Student: Which surface does this minibinder cover on its target, a YbjN domain-containing protein from the Terrabacteria group?

Target: MGHIAETAENFFLEDGWPLIRTDNPLVLRTSFEGKNGLFSCIAQAREEQEQFVFYSIFPVSTPMDKLNQVVEFITRANYGLIIGNFEVDLTDGEIRFKTSVDLEGGAEAMLPLIRNVIYANVLIMDRYFSGLLRVMYGGISPEEAVQEIEGSS

Starting binder: KREYTPEEIDEIVEWAKKTLEFAEKQVPFTEEARDPFLAHLLKKNYPDLSDETLQEILKRLGVDKL

This is the structural model for those sequences.
């Protein structure tokens, strides 16, 4: 197990996240309960590349008849984001938010860098969570959904 | 397909109820939309459920037709 994976694991344990190890010691699973939703997360340590990657995963796949609206939603949301981006898998409609950090030359700051991209990730997924649900199930346009999130909060 | 213990099934039901509570605060589900939402939620997050166990969980969540 490498230094990045160990740092992430220790963060999850110390910060009280449920930690689920996988068959790959470089990949950890957890979950986050936000204000708007409960969603699973994946942490990936890329030890040779000196990178850390974090995903939060939307709990339902996009209905096929809403895929174009979700593509528009995440395109609009992504445009203004500084850290990370939404992705949708066009084959099954899975939505995730991805953050990552390059840890080359930052060994002493590794824990804060990892912590910050984990929290930026889950807080952004939580912020947009309502808009994604409302586009998929609530009949709101993607433009209106993103505007309500970005214009009022 | 994986077999789940009764305790694990209880946990899945409670998790699904909690997730639905979050969604219902944000989307006024019609009855016609609520049941498919629950089915999609379970199939995505527990793809290893047998058809029988999936139907049992859906019944406990109040889903009559799927």
């Amino acid at each position: 197990m490498g230094h990045i994976a160990e740092t992430a694991e220790n963060f999850f344990l110390e910060d009280g996240w449920p930690l689920i190890r996988t068959d790959n010691p470089l990949v950890l699973r957890t979950s986050f309960e936000g204000k708007n939703g409960l969603f699973s997360c994946i942490a990936q340590a890329r030890e040779e590349q000196e990178q850390f990657v974090f995903y939060s995963i939307f709990p339902v796949s996009t209905p096929m008849d809403k895929l174009n609206q979700v593509v528009e939603f995440i395109t609009r949301a992504n445009y203004g984001l500084i850290i990370g981006n939404f992705e949708v898998d066009l084959t099954d409609g899975e939505i995730r938010f991805k953050t990552s950090v390059d840890l080359e030359g930052g060994a002493e700051a590794m824990l804060p860098l990892i912590r910050n991209v984990i929290y930026a990730n889950v807080l952004i997924m939580d912020r947009y969570f309502s808009g994604l649900l409302r586009v998929m199930y609530g009949g709101i346009s993607p433009e209106e959904a993103v505007q309500e999130i970005e214009g009022s909060s | 397909k994986r077999e789940y213990t009764p305790e694990e099934i209880d946990e899945i039901v409670e998790w699904a109820k909690k997730t639905l509570e979050f969604a219902e605060k944000q989307v006024p589900f019609t009855e016609e939309a609520r049941d498919p939402f629950l089915a999609h939620l379970l199939k995505k997050n527990y793809p290893d459920l047998s058809d029988e166990t999936l139907q049992e969980i859906l019944k406990r969540l109040g889903v009559d037709k799927l």

Tutor: It covers the target's Glu33 to Leu38 stretch, the Pro59 and Val60 loop with nearby Glu94, and a helix bearing Leu133 and Tyr137. All structures and binding effects here are computed, not measured. The starting binder is our first reference.

Student: Binder helix 2 has Phe37 against target Val60 and Tyr137, and Lys44 against Pro59 and Val60, salt-bridged to Glu94. Do Phe37 to Tyr and Lys44 to Arg strengthen its hold?

Tutor: No, predicted binding gets much weaker. Tyr37 keeps both contacts, while Arg44 keeps the bridge but trades target Pro59 and Val60 for a hydrogen bond to Ser61. That lost packing may matter.

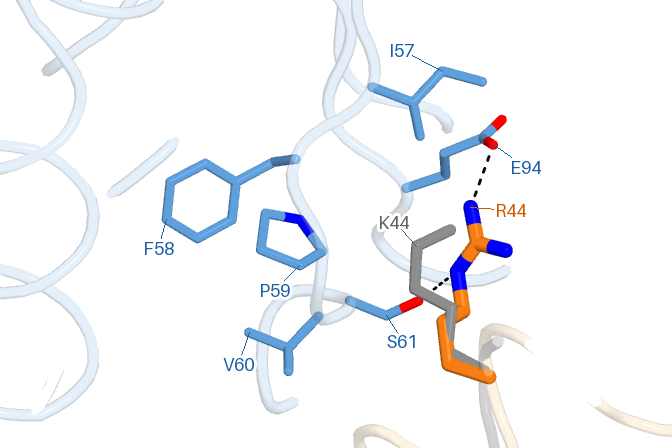
Lys44 to Arg, old side chain gray and new orange, with target Pro59, Val60, Ser61 and Glu94 in blue. The close-ups each come from a single predicted structure, whose polar contacts are dashed; the text counts only contacts that most of the models share.

Student: Phe22, in helix 1, lies along target Glu33 and Lys35 to Leu38; loop residue Val27 touches target Leu133, Arg134 and Tyr137. Do Phe22 to Tyr and Val27 to Pro improve recognition?

Tutor: No, modelled recognition worsens. Tyr22 adds a hydrogen bond to target Glu33, but Pro27 makes no lasting contact and binder Gln26 releases target Asn36. Proline may reshape the loop.

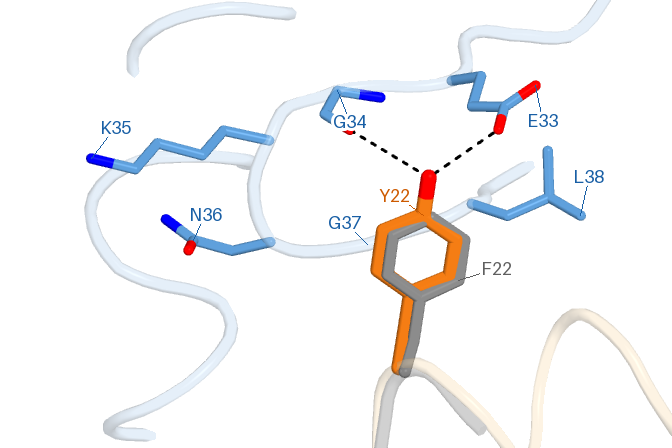
Phe22 to Tyr beside target Glu33 through Leu38.

Student: Binder Lys18 salt-bridges target Glu33. Would Lys18 to Gln, with Phe22 to Gln and Phe37 to Tyr, be a gain or a loss?

Tutor: Neither, by prediction. The bridge disappears, Gln22 swaps packing for a hydrogen bond to target Lys35's backbone, and Tyr37 keeps its neighbours. New contacts from binder Ala33 and His40 to target Tyr137 may compensate.

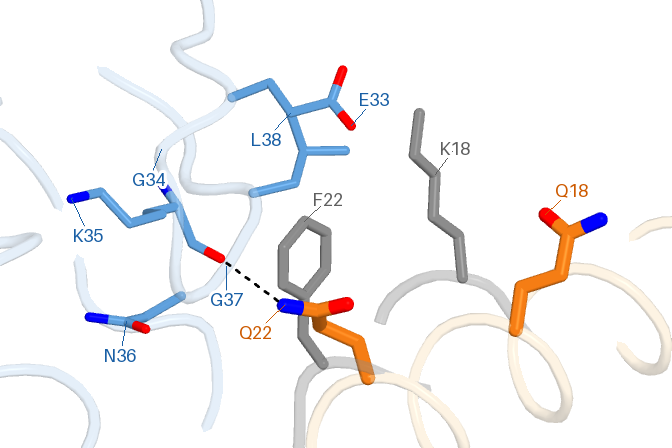
Phe22 to Gln and Lys18 to Gln beside target Glu33 through Leu38.

Student: Binder Val27 and Phe29 both touch target Tyr137, and Asn45 hydrogen-bonds to target Pro59's backbone. If built, would a mutant with Val27 to Ala, Phe29 to His and Asn45 to Gln beat the reference?

Tutor: Probably not; it is expected to fall far short. No reliable bound arrangement emerges, so reduced nonpolar cover over the target helix is only a guess.

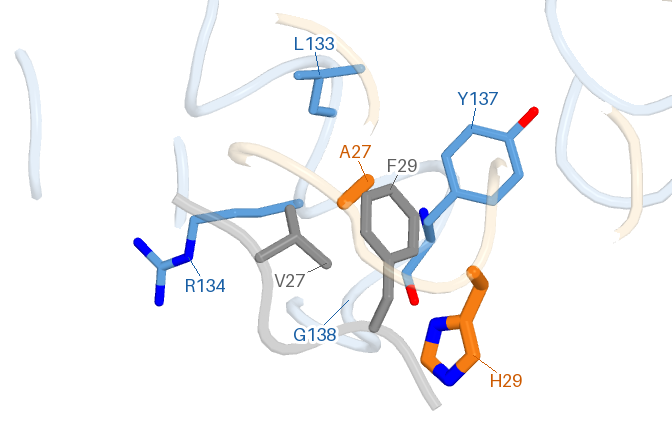
Val27 to Ala and Phe29 to His near target Leu133, Arg134 and Tyr137.

Student: Gln26, in helix 1, hydrogen-bonds to target Ser130 and Asn36's backbone. If the reference acquires Gln26 to His and Phe29 to Thr, which way does binding move?

Tutor: Downward, the prediction says. His26 keeps the bond to target Asn36 but not Ser130, and the small Thr29 leaves target Tyr137. Either loss could contribute.

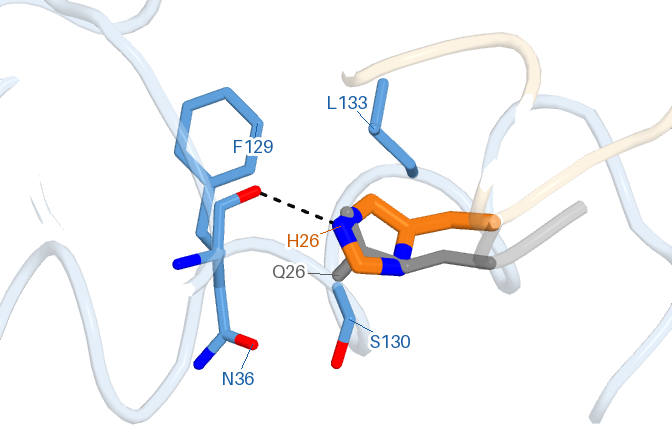
Gln26 to His among target Asn36, Ser130 and Leu133.

Student: In helix 1, Glu14 has no regular target partner and Thr19 grazes target Leu38. Verdict on Glu14 to Ala and Thr19 to Ser?

Tutor: Predicted beneficial, so this mutant becomes the reference. Neither gains a contact, and binder Trp15 stops packing against target Leu38, so contacts don't explain it. Alanine may stabilize the helix.

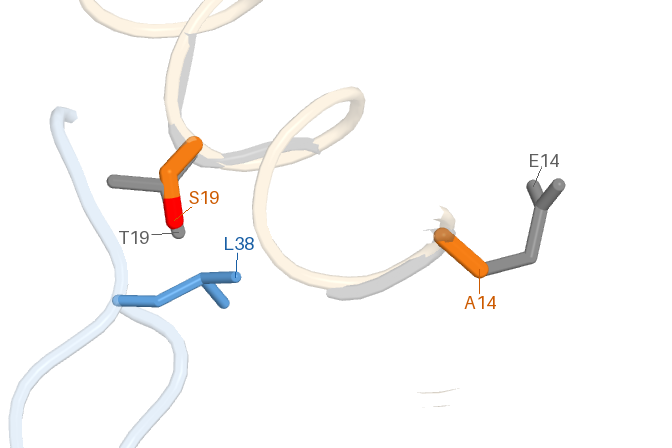
Thr19 to Ser and Glu14 to Ala with target Leu38.

Student: Binder Phe22 still lies along the target's Glu33 to Leu38 stretch, and Leu41, in helix 2, rests on target Pro59 and Val60. Do Phe22 to Trp and Leu41 to Ala tighten the hold?

Tutor: No, predicted binding is far weaker. The binder finds no dependable position, so contacts offer no explanation. Tryptophan may crowd its site, or alanine may leave the nonpolar patch uncovered.

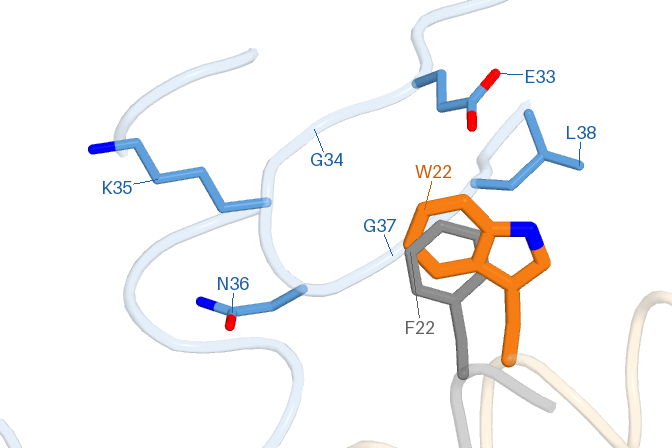
Phe22 to Trp beside target Glu33 through Leu38.

Student: Binder Leu41 shares target Pro59 and Val60 with binder Lys44, which also pairs with target Glu94. Do Leu41 to Val and Lys44 to Gln improve recognition?

Tutor: No, computed recognition worsens sharply. Both replacements only skim the target, and the bridge to its Glu94 is gone. Reach and positive charge probably matter here.

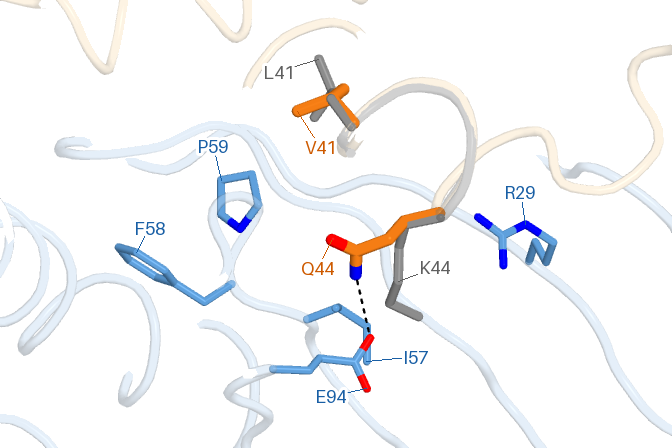
Lys44 to Gln and Leu41 to Val near target Pro59 and Glu94, with the old binder overlaid on the new pose.

Student: Binder Phe37 and Leu41 both cover target Val60. Would Phe37 to Leu and Leu41 to Gln be a gain or a loss?

Tutor: A large predicted loss. The binder shifts, Leu37 loses target Tyr137, and Gln41 loses target Val60. A smaller, more polar pair seems ill suited to this hydrophobic patch.

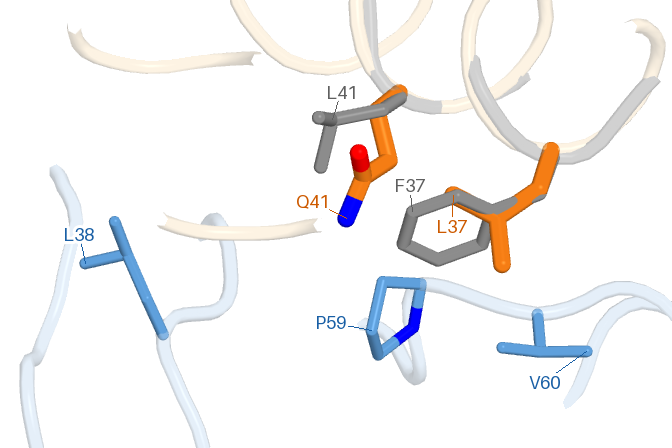
Phe37 to Leu and Leu41 to Gln near target Leu38, Pro59 and Val60, with the old binder overlaid on the new pose.

Student: His40, in helix 2, touches target Val60 and Pro63 and hydrogen-bonds to Tyr137. Would a mutant with His40 to Ser and Phe22 to Leu beat the reference?

Tutor: Most likely yes, by prediction, and both mutations join the reference. Ser40 still touches target Val60 and bonds to Ser61's backbone; Leu22 retains only target Asn36, Gly37 and Leu38. Smaller side chains may fit more easily, though neither can be credited alone.

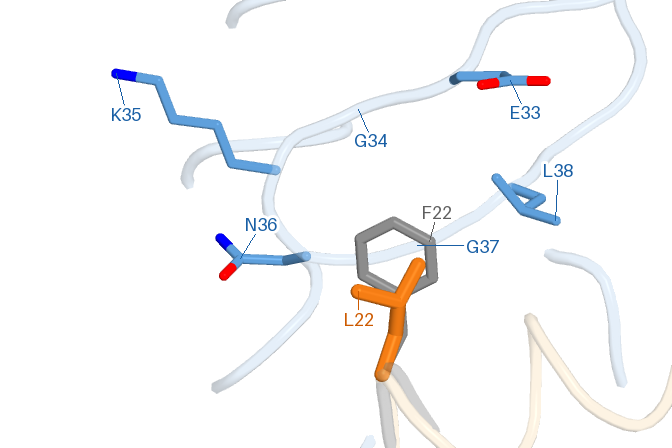
Phe22 to Leu beside target Glu33 through Leu38.

Student: Binder Phe37 and Lys44 still rest on target Val60. With Phe37 to Trp and Lys44 to Trp, where does binding move?

Tutor: Downward, in the model. Both rings pack, but the bridge to target Glu94 goes, as do binder Ser40's contacts. Bulk apparently cannot replace those interactions.

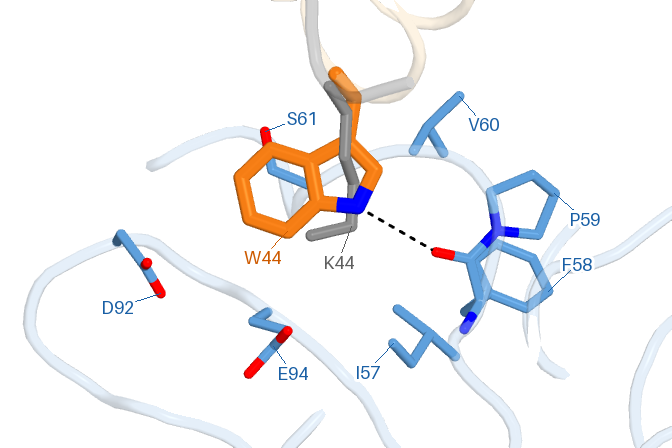
Lys44 to Trp near target Phe58 through Ser61 and Glu94.

Student: Trp15, in helix 1, now touches target Leu38, while binder Gln26 and Val27 meet target Leu133. Verdict on Trp15 to Leu, Gln26 to Lys and Val27 to Pro?

Tutor: Strongly detrimental, by prediction, with no trustworthy placement on the target. Disturbing two adjacent anchors is a plausible cause.

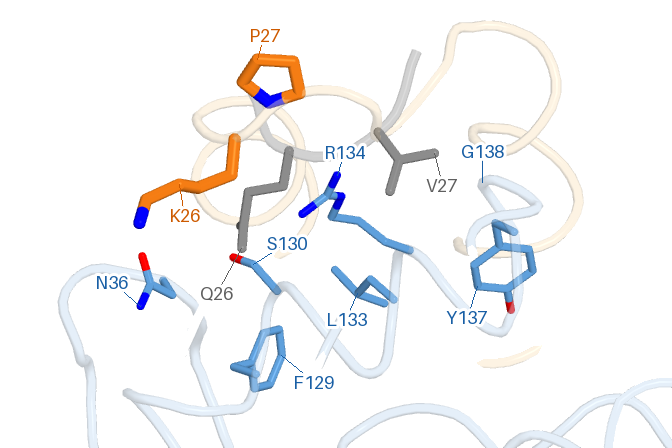
Gln26 to Lys and Val27 to Pro near target Asn36, Ser130, Leu133 and Tyr137.

Student: The binder's own Leu38, in helix 2, and its loop residue Pro47 lack stable target contacts. Do Leu38 to Phe and Pro47 to Glu strengthen binding?

Tutor: No, expected binding is much weaker. Neither replacement engages the target, so the cause may lie in the binder's fold.

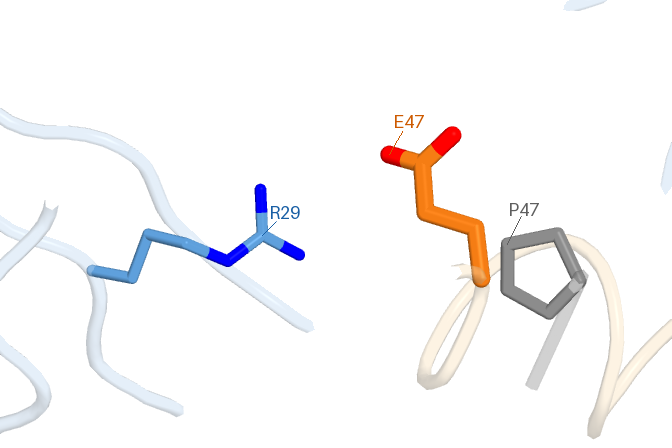
Pro47 to Glu with target Arg29.

Student: Binder Ser19 brushes target Leu38, Gln26 links target Asn36 and Ser130, and Leu41 covers target Pro59 and Val60. Do Ser19 to Val, Gln26 to Asp and Leu41 to Asp improve recognition?

Tutor: No, modelled recognition is far worse. Val19 gains packing, but Asp26 keeps only target Ser130, and Asp41 hardly reaches its patch. Aspartate is probably too short at both positions, and too polar at 41.

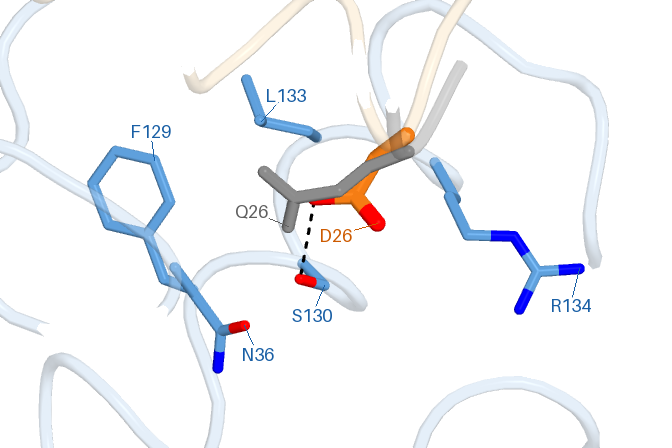
Gln26 to Asp among target Asn36, Ser130 and Leu133.

Student: Binder Leu22 lies on target Asn36 through Leu38; Pro36 in helix 2 and loop residue Asp64 have no consistent target partners. Would Leu22 to Met, Pro36 to Glu and Asp64 to Lys be a gain or a loss?

Tutor: A predicted gain, making this the reference. The contacts are unchanged and leave the reason open. Flexible methionine may fit better, or the other mutations may help through helix stability or charge.

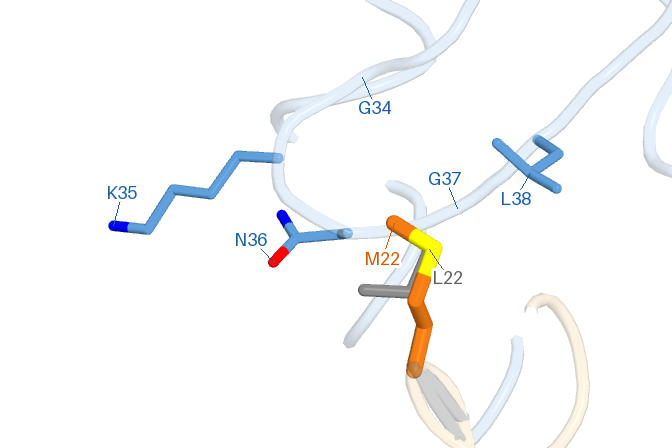
Leu22 to Met beside target Asn36, Gly37 and Leu38.

Student: Binder Phe37 still spans target Val60 and Tyr137, and Lys44 pairs with target Glu94. Would Phe37 to Ile with Lys44 to Phe beat the reference?

Tutor: Probably not; computed binding falls far short. Ile37 keeps its partners, but Phe44 loses the salt bridge and leaves target Pro59 and Val60, which likely contributes.

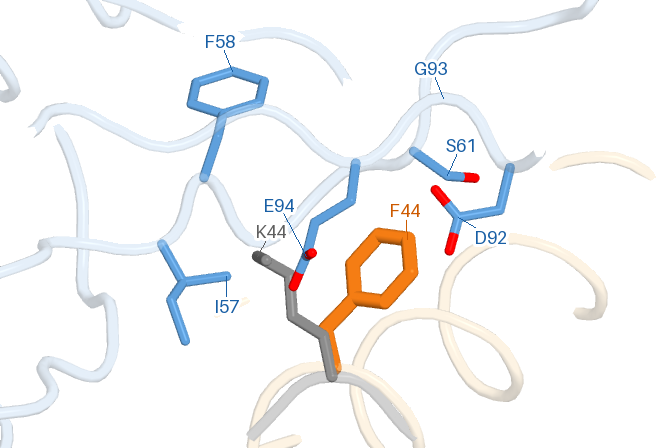
Lys44 to Phe near target Ser61, Asp92 and Glu94, with the old binder overlaid on the new pose.

Student: Binder Trp15 now just grazes target Leu38, while Leu41 sits against target Pro59 and Val60. Which way would Trp15 to Met and Leu41 to Lys move binding?

Tutor: Downward, as modelled. Met15 remains marginal and Lys41 only brushes its patch, again suggesting that this spot prefers a nonpolar partner.

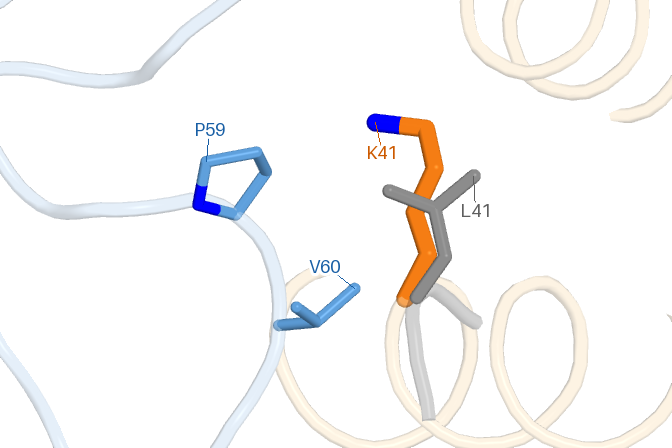
Leu41 to Lys beside target Pro59 and Val60.

Student: Binder Ser19 skims target Leu38, while Val27 and Phe37 share target Tyr137. Verdict on Ser19 to Tyr, Val27 to Arg and Phe37 to Met?

Tutor: Predicted to be highly detrimental. Tyr19 gains target Pro59 and Phe129, but Met37 leaves target Val60. Arg27 keeps only target Arg134, where like charges may repel despite a backbone hydrogen bond.

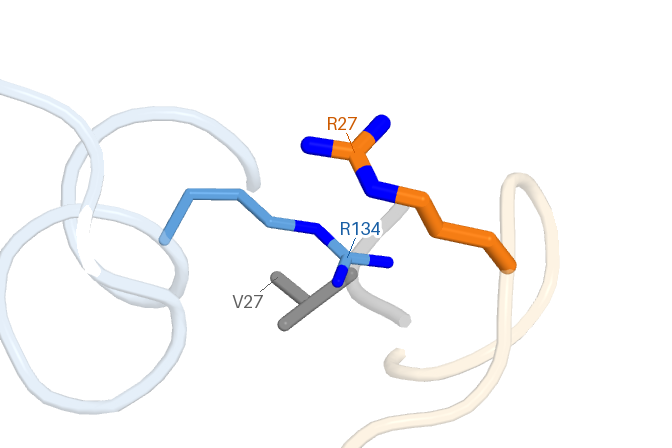
Val27 to Arg beside target Arg134, with the old binder overlaid on the new pose.

Student: Which design comes out best?

Tutor: The one carrying Ala14, Ser19, Met22, Glu36, Ser40 and Lys64. It is predicted to bind far better than the start, with a confidently modelled interface.

Final binder: KREYTPEEIDEIVAWAKKSLEMAEKQVPFTEEARDEFLASLLKKNYPDLSDETLQEILKRLGVKKL

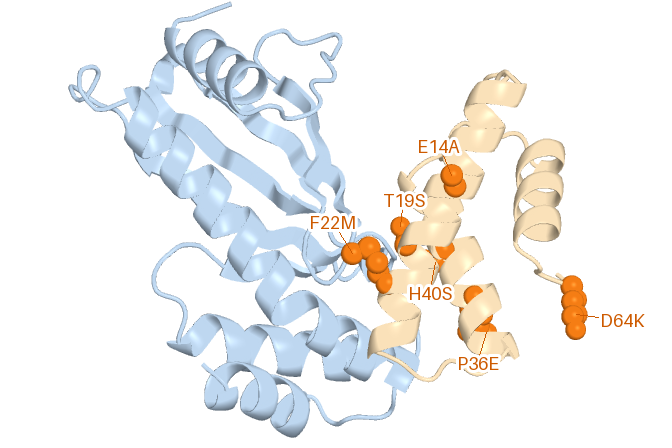
The final complex, target pale blue and binder pale orange, with side chains changed from the start as orange spheres.

Student: What does this target want from a binder?

Tutor: The predictions favor nonpolar Val27 and Phe29 against the target helix, Phe37 spanning target Val60 and Tyr137, and Leu41 on target Pro59 and Val60. They also favor polar side chains with suitable reach: Gln26 linking target Asn36 and Ser130, binder Ser40 and Asn45 bonding to the target's backbone, and Lys44 both packing and pairing with target Glu94. Binder position 22 needs no ring; leucine or methionine serves.

They disfavor short or polar residues at binder position 41, aromatics at 44, and proline or arginine at 27. Because the mutations come in groups, each preference remains an inference.